Mutating an antibody Fv against an NlpC/P60 domain-containing protein

The target, an NlpC/P60 domain-containing protein from Candidatus Adlerbacteria: MHVVGGSMVKELLIERARACIGVSTYRRSATLAEAPKVFNCFRFTQWLWSSVEIQLPDHQLLYSRAVPVPFGDIDTADLVFVPRLEYSVAEDDFGHVGIATGMSTIIHATKWKNGVIEEPLSEFANRGCLGVRRIPEQYYCRP

The starting antibody Fv: VH: EVQLVESGGGLIQPGGSLRLSCAASGLSITEMTVHWVRQAPGKGLEWVSVLNVLGIEQYADSVKGRFTISRNNSKNTLYLQMNSLRAEDTAIYYCARNFRNALDSWGQGTLVTVSS VL: DIQMTQSPSSVSASVGDRVTITCRASQGVDYRLAWYQQKPGKAPQLLIYAASRLQSGVPPRFSGSGSGTDFTLTITSLQPEDFASYYCQQSGNGATPTFGGGTKVEIK

Predicted starting complex, target first:
Amino acid sequence: MHVVGGSMVKELLIERARACIGVSTYRRSATLAEAPKVFNCFRFTQWLWSSVEIQLPDHQLLYSRAVPVPFGDIDTADLVFVPRLEYSVAEDDFGHVGIATGMSTIIHATKWKNGVIEEPLSEFANRGCLGVRRIPEQYYCRP
Amino acid sequence: EVQLVESGGGLIQPGGSLRLSCAASGLSITEMTVHWVRQAPGKGLEWVSVLNVLGIEQYADSVKGRFTISRNNSKNTLYLQMNSLRAEDTAIYYCARNFRNALDSWGQGTLVTVSS
Amino acid sequence: DIQMTQSPSSVSASVGDRVTITCRASQGVDYRLAWYQQKPGKAPQLLIYAASRLQSGVPPRFSGSGSGTDFTLTITSLQPEDFASYYCQQSGNGATPTFGGGTKVEIK
């Protein structure tokens, strides 16, 4: 399982994310029940992790509770948070999120492409990085 | 709150070398994507180089192989090493922080004149 | 590389006038376009990011619109302090950013 197979689980998350490219659409108000047909950036993240039976907390709690990662250490399945530019939001919005592939790219659901895309991680660097978060190892090691 | 101050400009002969500095305050240089942008006298803005938060360097074709961008994290300072300088490198050089896909903080600029 | 074509190169206008400046990208850049103001002898200052978002401290008479390849900066009631040069800049595709050629707004 995860002690040996953690990288396999992370690779499966990326495969699942890629399957949505060109298929899913974007809506700010998307609910998890509409997945995988419709996403917002955070519902996409929640849906991905649900495939390995991990229930991510809400956006704010996820940002505050998950393991902080330095920008230079970004790796597969890390969650990268950047300033939200897709629409006007309150000043304390928790930003836009994508999932790092470990191959210097990021996959995310975005209004600008009406769906899920993969693009260079440097595009998120150009937005400015609010922070990077890693799902703690113990979530992958189920009894 | 982010402030950037360039220094190191001056008069240099063609073929010479010069190192520009960009001292940052208000945020660690390791948390910034910072660009060099230049402006020849009476001309528009020309992008020169970037060092992003991921440590990736990129250069304009006109300076590739001659200019090197780097930083010193303990001094919170970005550098542009300019070698094999040419007359067309004459410009005011700005450093500017990229945030939200835009250069939202600029230094005052430092003049580089390449003339015999 | 993505080329930015900015027009006009200059415009003469009076205080109170409406001024419109356009930029066209050679490839789509989505909303990844910024506008800068530069007064003589000064560094550029950011006006608009993400095509239409007003930078903090910028007066609301400035507005940006467009997406993809065609973008517009509008000044709805020109003030004396707005006589300056204006530049667009794309940052799309993760590639090298490029600037438009600039527009000089001069007093008539």

In the starting model, the heavy chain lay against the target helix spanning L121 to R127 and reached target loop residues F71, P83, L85 and G128. The light chain met the target loops around L85 to S88 and W112 to K113, along with the acidic target residues E119 and E123. Numbering runs sequentially along each chain and follows no antibody scheme. Every structure and outcome here was computed, so each is a plausible guess and none is a measurement.

1. For heavy-chain T33P, predicted binding to the target was far lower. This CDR-H1 threonine had only grazed target A125, yet the mutant could not be placed with confidence. Proline restricts the backbone and removes an amide hydrogen, so the cost may have come from a change in loop shape.

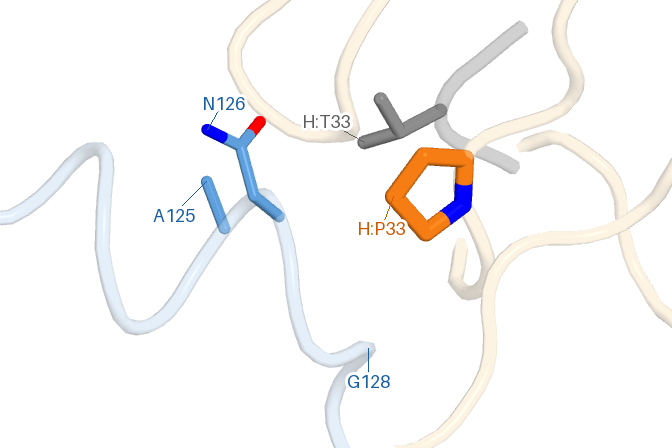
Heavy-chain T33P, with the old side chain in gray, the new one in orange, and target A125, N126 and G128 in blue. These views use one predicted model apiece and draw its polar contacts as dashes; only those that persist from model to model count as bonds in the text.

2. Light-chain R53T was predicted to make the antibody bind far worse. The CDR-L2 arginine had hydrogen-bonded to the backbone of target L85 and Y87 and to target S88, while also lying against Y87. The mutant gave no reliable complex, but threonine was probably too short to span that loop in the same way.

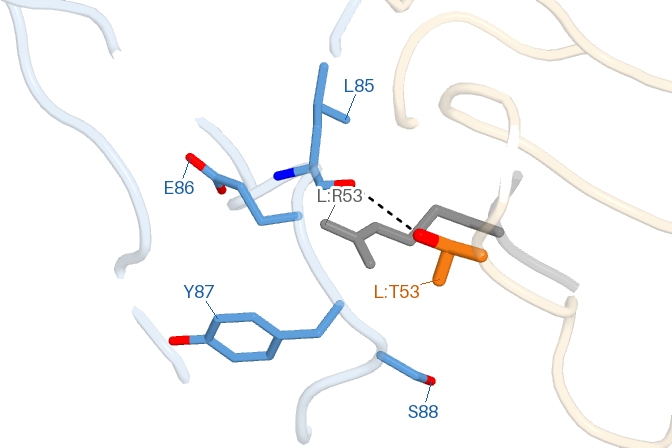
Light-chain R53T beside target L85, E86, Y87 and S88.

3. With heavy-chain N98A, the binder was expected to grip the target less well. The CDR-H3 asparagine had formed a hydrogen bond to the backbone of target N126, which alanine's methyl group cannot do. That loss was a likely cause, although the mutant's position on the target remained uncertain.

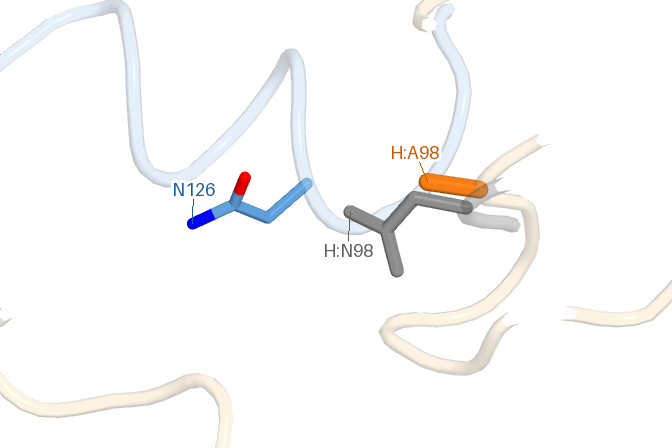
Heavy-chain N98A beside target N126.

4. Heavy-chain F99L rendered the binder far less sticky in the prediction. The CDR-H3 phenylalanine had rested on target P83 and G128, and proline rings and exposed glycine backbone both suit a flat aromatic face. Branched leucine presumably covered them poorly, though no trustworthy arrangement emerged to confirm this.

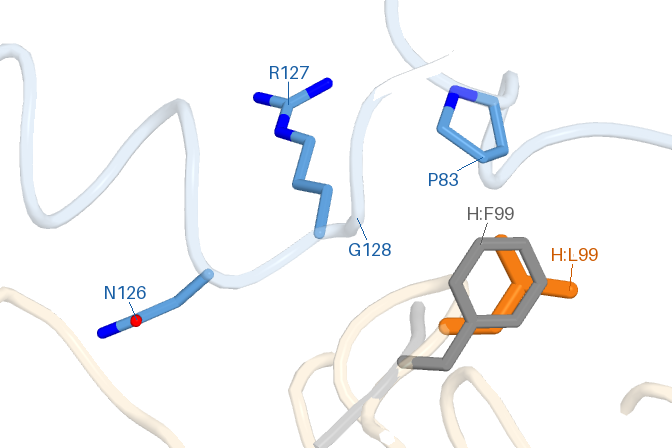
Heavy-chain F99L with target P83, N126, R127 and G128.

5. For heavy-chain L54P, computed binding fell sharply. The CDR-H2 leucine had leaned on L121, S122 and A125 of the target helix, and the mutant had no clear binding mode. Proline may have both shortened this hydrophobic reach and distorted the loop.

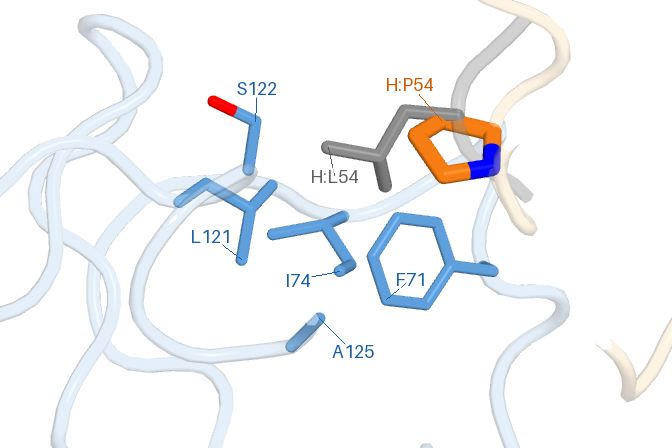
Heavy-chain L54P with target F71, I74, L121, S122 and A125.

6. Heavy-chain N101S made the antibody a weaker binder in the model. The CDR-H3 asparagine had packed against target N126 and shared a backbone-to-backbone hydrogen bond with it. Serine could in principle keep that bond, so reduced packing was the likelier cause, but the complex was too uncertain to tell. The starting sequence remained the best design so far.

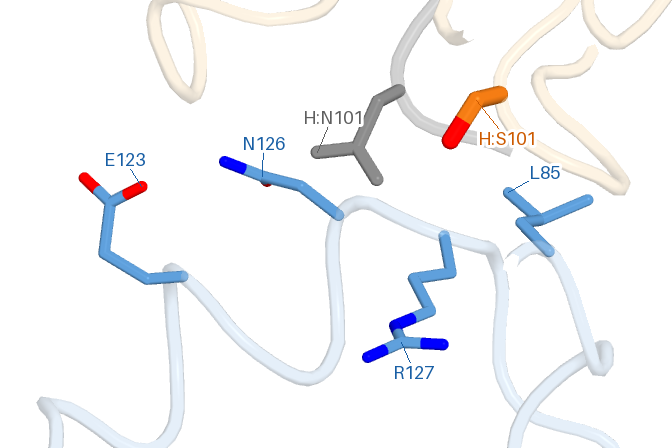
Heavy-chain N101S near target L85, E123, N126 and R127.

7. With heavy-chain N101T, the binder's predicted grip improved. Threonine kept the backbone bond and the packing with target N126, and it also touched target R127. Elsewhere, the backbone of light-chain S91 gained a hydrogen bond to target N126, while heavy-chain L54 lost contact with target A125. The methyl group that distinguishes threonine from serine may have helped it fit against the end of the helix. This mutation was carried forward.

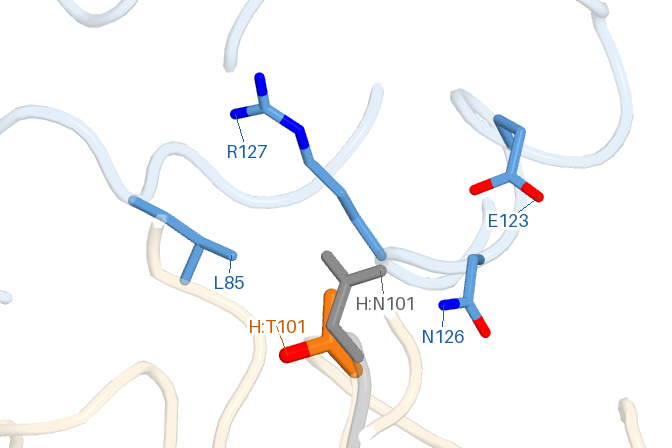
Heavy-chain N101T near target L85, E123, N126 and R127.

8. Light-chain R53T, now made alongside heavy-chain T101, left the modelled binder far less sticky than the best design so far. In this background, arginine had bonded to the backbone of target L85 and lain against target S88. Threonine kept the bond and met target Y87 instead. New hydrogen bonds also joined light-chain Y49 to the target Y87 backbone, and the light-chain S56 backbone to target S88. These contacts did not explain the drop, although the outcome agreed with step 2.

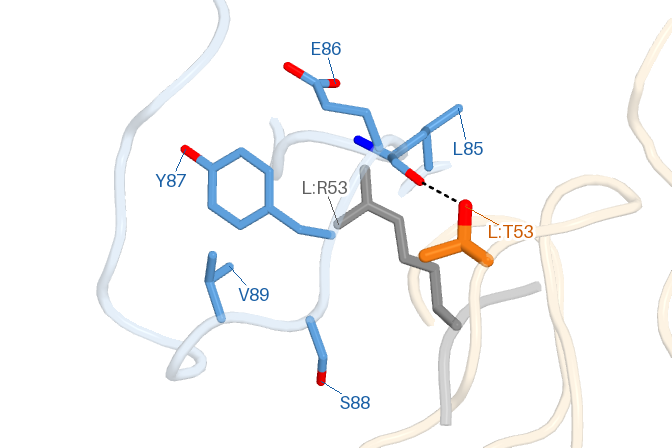
Light-chain R53T along the target stretch from L85 to V89.

9. For heavy-chain L54F, predicted binding was far higher. Leucine had touched only target L121 and S122. Phenylalanine gave up S122 but reached target F71, I74, L121, A125 and C129, a largely nonpolar patch formed by the helix and neighbouring loops. Heavy-chain N52 and V53 also settled against target A125, and light-chain R53 replaced light-chain Y49 in packing against target L85. The larger ring probably filled hydrophobic space that leucine had left open. The mutation was kept together with heavy-chain N101T.

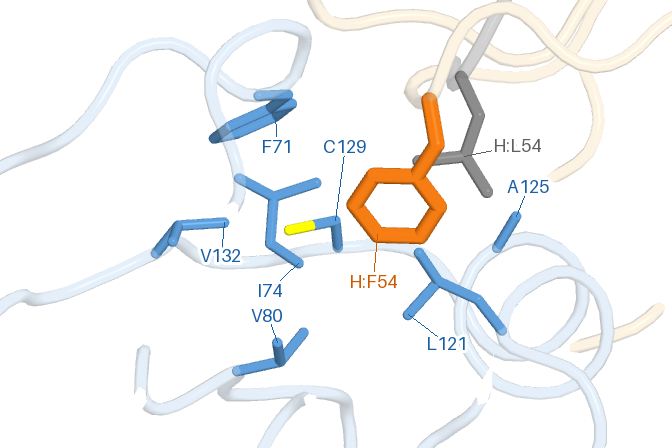
Heavy-chain L54F among target F71, I74, V80, L121, A125, C129 and V132.

10. Heavy-chain F54Y was computed to make the antibody bind much worse. Tyrosine still met target F71, I74, L121 and A125, but no longer target C129. Heavy-chain N52 and V53 came away from target A125, and heavy-chain F99 from target G128, although light-chain Y31 gained a hydrogen bond to target R127. Burying a hydroxyl without a partner is costly, so the added group may have suited this nonpolar patch poorly and shifted the loop.

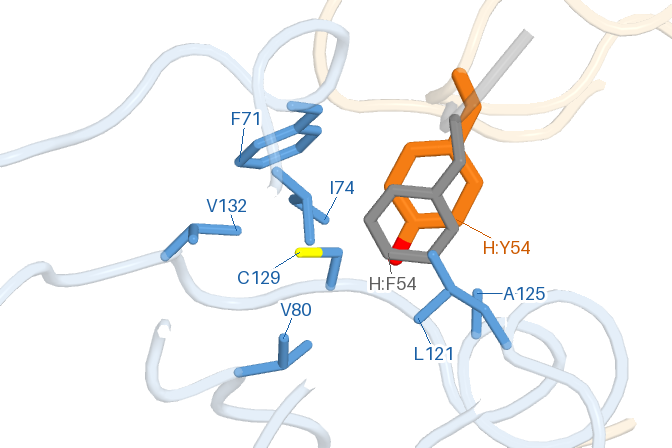
Heavy-chain F54Y among target F71, I74, V80, L121, A125, C129 and V132.

11. With light-chain G92L, the binder was predicted to hold the target less firmly. Both glycine and leucine at this CDR-L3 position made only glancing contact with target E123, so the contacts offered no explanation. The loop may have needed glycine's backbone freedom, and leucine found no new surface in return.

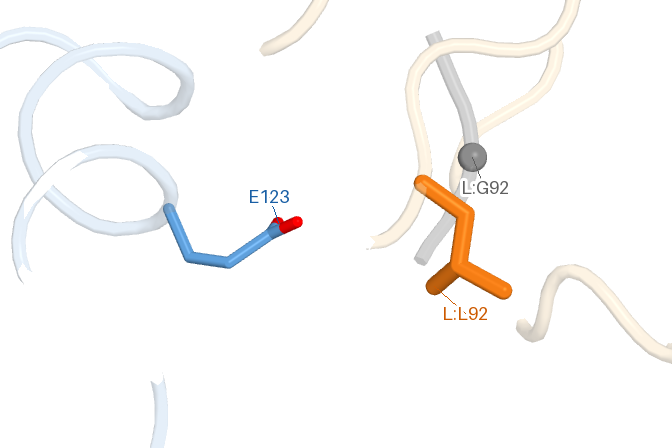
Light-chain G92L beside target E123.

12. Heavy-chain N98L rendered the binder much less sticky in the model. Asparagine's hydrogen bond to target N126 gave way to simple packing. Light-chain S91 also lost a hydrogen bond to that residue, and heavy-chain V53 lost contact with target A125. Leucine is close to asparagine in size, so this result and the alanine in step 3 suggested that the position needed its polar amide.

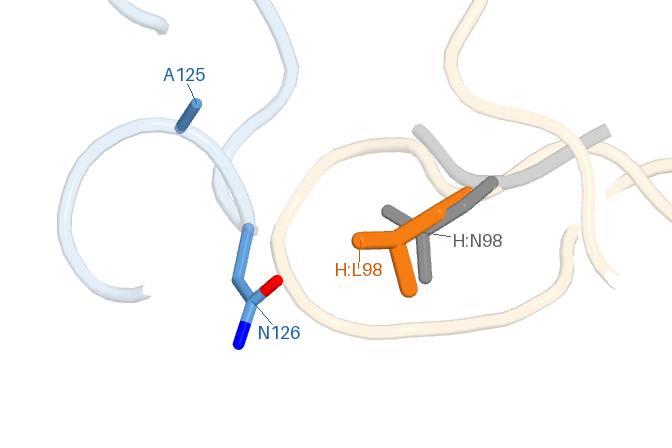
Heavy-chain N98L beside target A125 and N126.

13. For light-chain Y31F, expected binding was much lower. The CDR-L1 tyrosine had touched both target L85 and W112, whereas phenylalanine retained only W112. Heavy-chain N52 and V53 lost target A125, and light-chain S91 lost a hydrogen bond to target N126, while heavy-chain N98 gained packing there. The hydroxyl had made no hydrogen bond to the target in the best design so far, but it may have extended the residue's reach or helped position the ring.

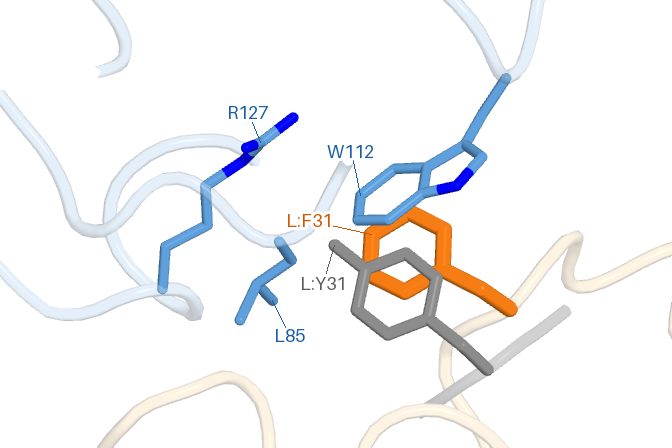
Light-chain Y31F with target L85, W112 and R127.

14. Light-chain Y49P made the antibody a far poorer binder in the prediction. This framework tyrosine no longer had a consistent contact with the target, yet the mutant yielded no dependable complex. Proline may have disturbed the strand leading into CDR-L2, the loop that carried light-chain R53.

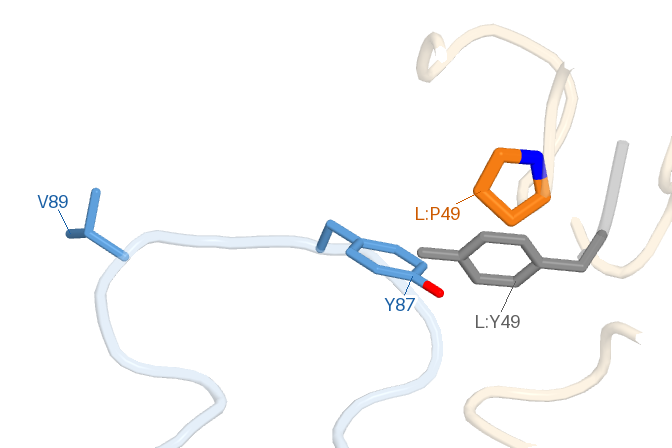
Light-chain Y49P near target Y87 and V89.

15. With heavy-chain T101N, the binder's computed grip stayed about the same. This reversed step 7 with heavy-chain F54 now present. Asparagine kept the backbone bond to target N126 and, like threonine, packed against target N126 and R127. Hydrogen bonds from heavy-chain N98 and light-chain S91 to target N126 were lost, as was one from light-chain R53 to the target L85 backbone, without an evident cost. Threonine's earlier advantage thus seemed to depend on context, perhaps because asparagine now reached target R127 too. The best design so far kept threonine.

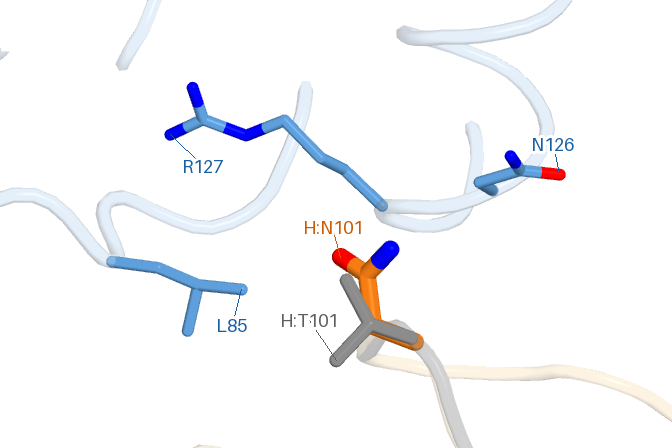
Heavy-chain T101N near target L85, N126 and R127.

16. Light-chain Y31I was predicted to leave the binder far less sticky. Isoleucine kept contact with target L85 but lost target W112, the opposite of phenylalanine in step 13. Light-chain D30 and R32 picked up target W112, and heavy-chain T101 reached target L85, without making up the difference. Of the residues tried here, only tyrosine bridged both target side chains, which may have been why it fared best.

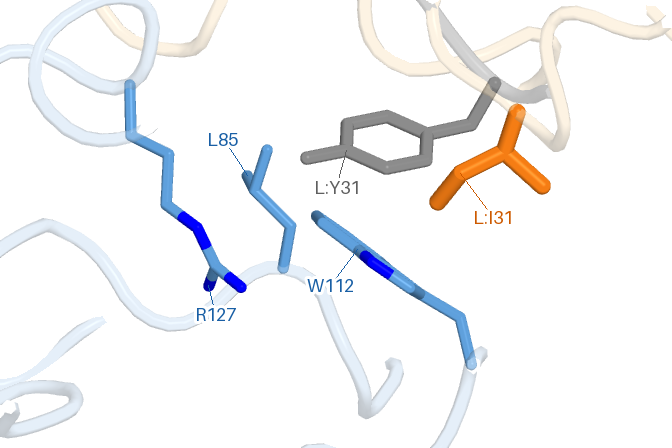
Light-chain Y31I with target L85, W112 and R127.

The best design overall carried heavy-chain L54F/N101T and an unchanged light chain. It was predicted to bind far better than the starting design, and its interface was modelled with confidence.

The final design: VH: EVQLVESGGGLIQPGGSLRLSCAASGLSITEMTVHWVRQAPGKGLEWVSVLNVFGIEQYADSVKGRFTISRNNSKNTLYLQMNSLRAEDTAIYYCARNFRTALDSWGQGTLVTVSS VL: DIQMTQSPSSVSASVGDRVTITCRASQGVDYRLAWYQQKPGKAPQLLIYAASRLQSGVPPRFSGSGSGTDFTLTITSLQPEDFASYYCQQSGNGATPTFGGGTKVEIK

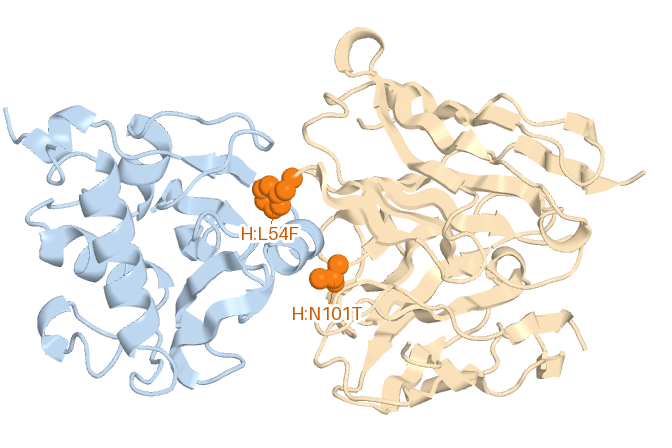
The whole final complex, with the target in pale blue, the binder in pale orange, and the side chains of heavy-chain L54F/N101T as orange spheres.

Above all, the predictions favored a large, nonpolar aromatic side chain at heavy-chain 54, facing target F71, I74, L121, A125 and C129. Around target N126 and R127, they favored a hydrogen-bonding asparagine at heavy-chain 98 and threonine at heavy-chain 101, where asparagine did about as well once heavy-chain F54 was present. They also favored keeping the ring of heavy-chain F99 over target P83 and G128, light-chain Y31 across target L85 and W112, and the long, hydrogen-bond-donating light-chain R53 along the target backbone at L85 and Y87.

They disfavored adding a hydroxyl to the ring at heavy-chain 54 or removing one at light-chain 31, nonpolar side chains at heavy-chain 98, and leucine in place of light-chain G92. The smaller replacements heavy-chain L99, heavy-chain S101, light-chain I31 and light-chain T53 also lowered predicted binding. So did proline at every position tried, even where the original residue had little contact with the target.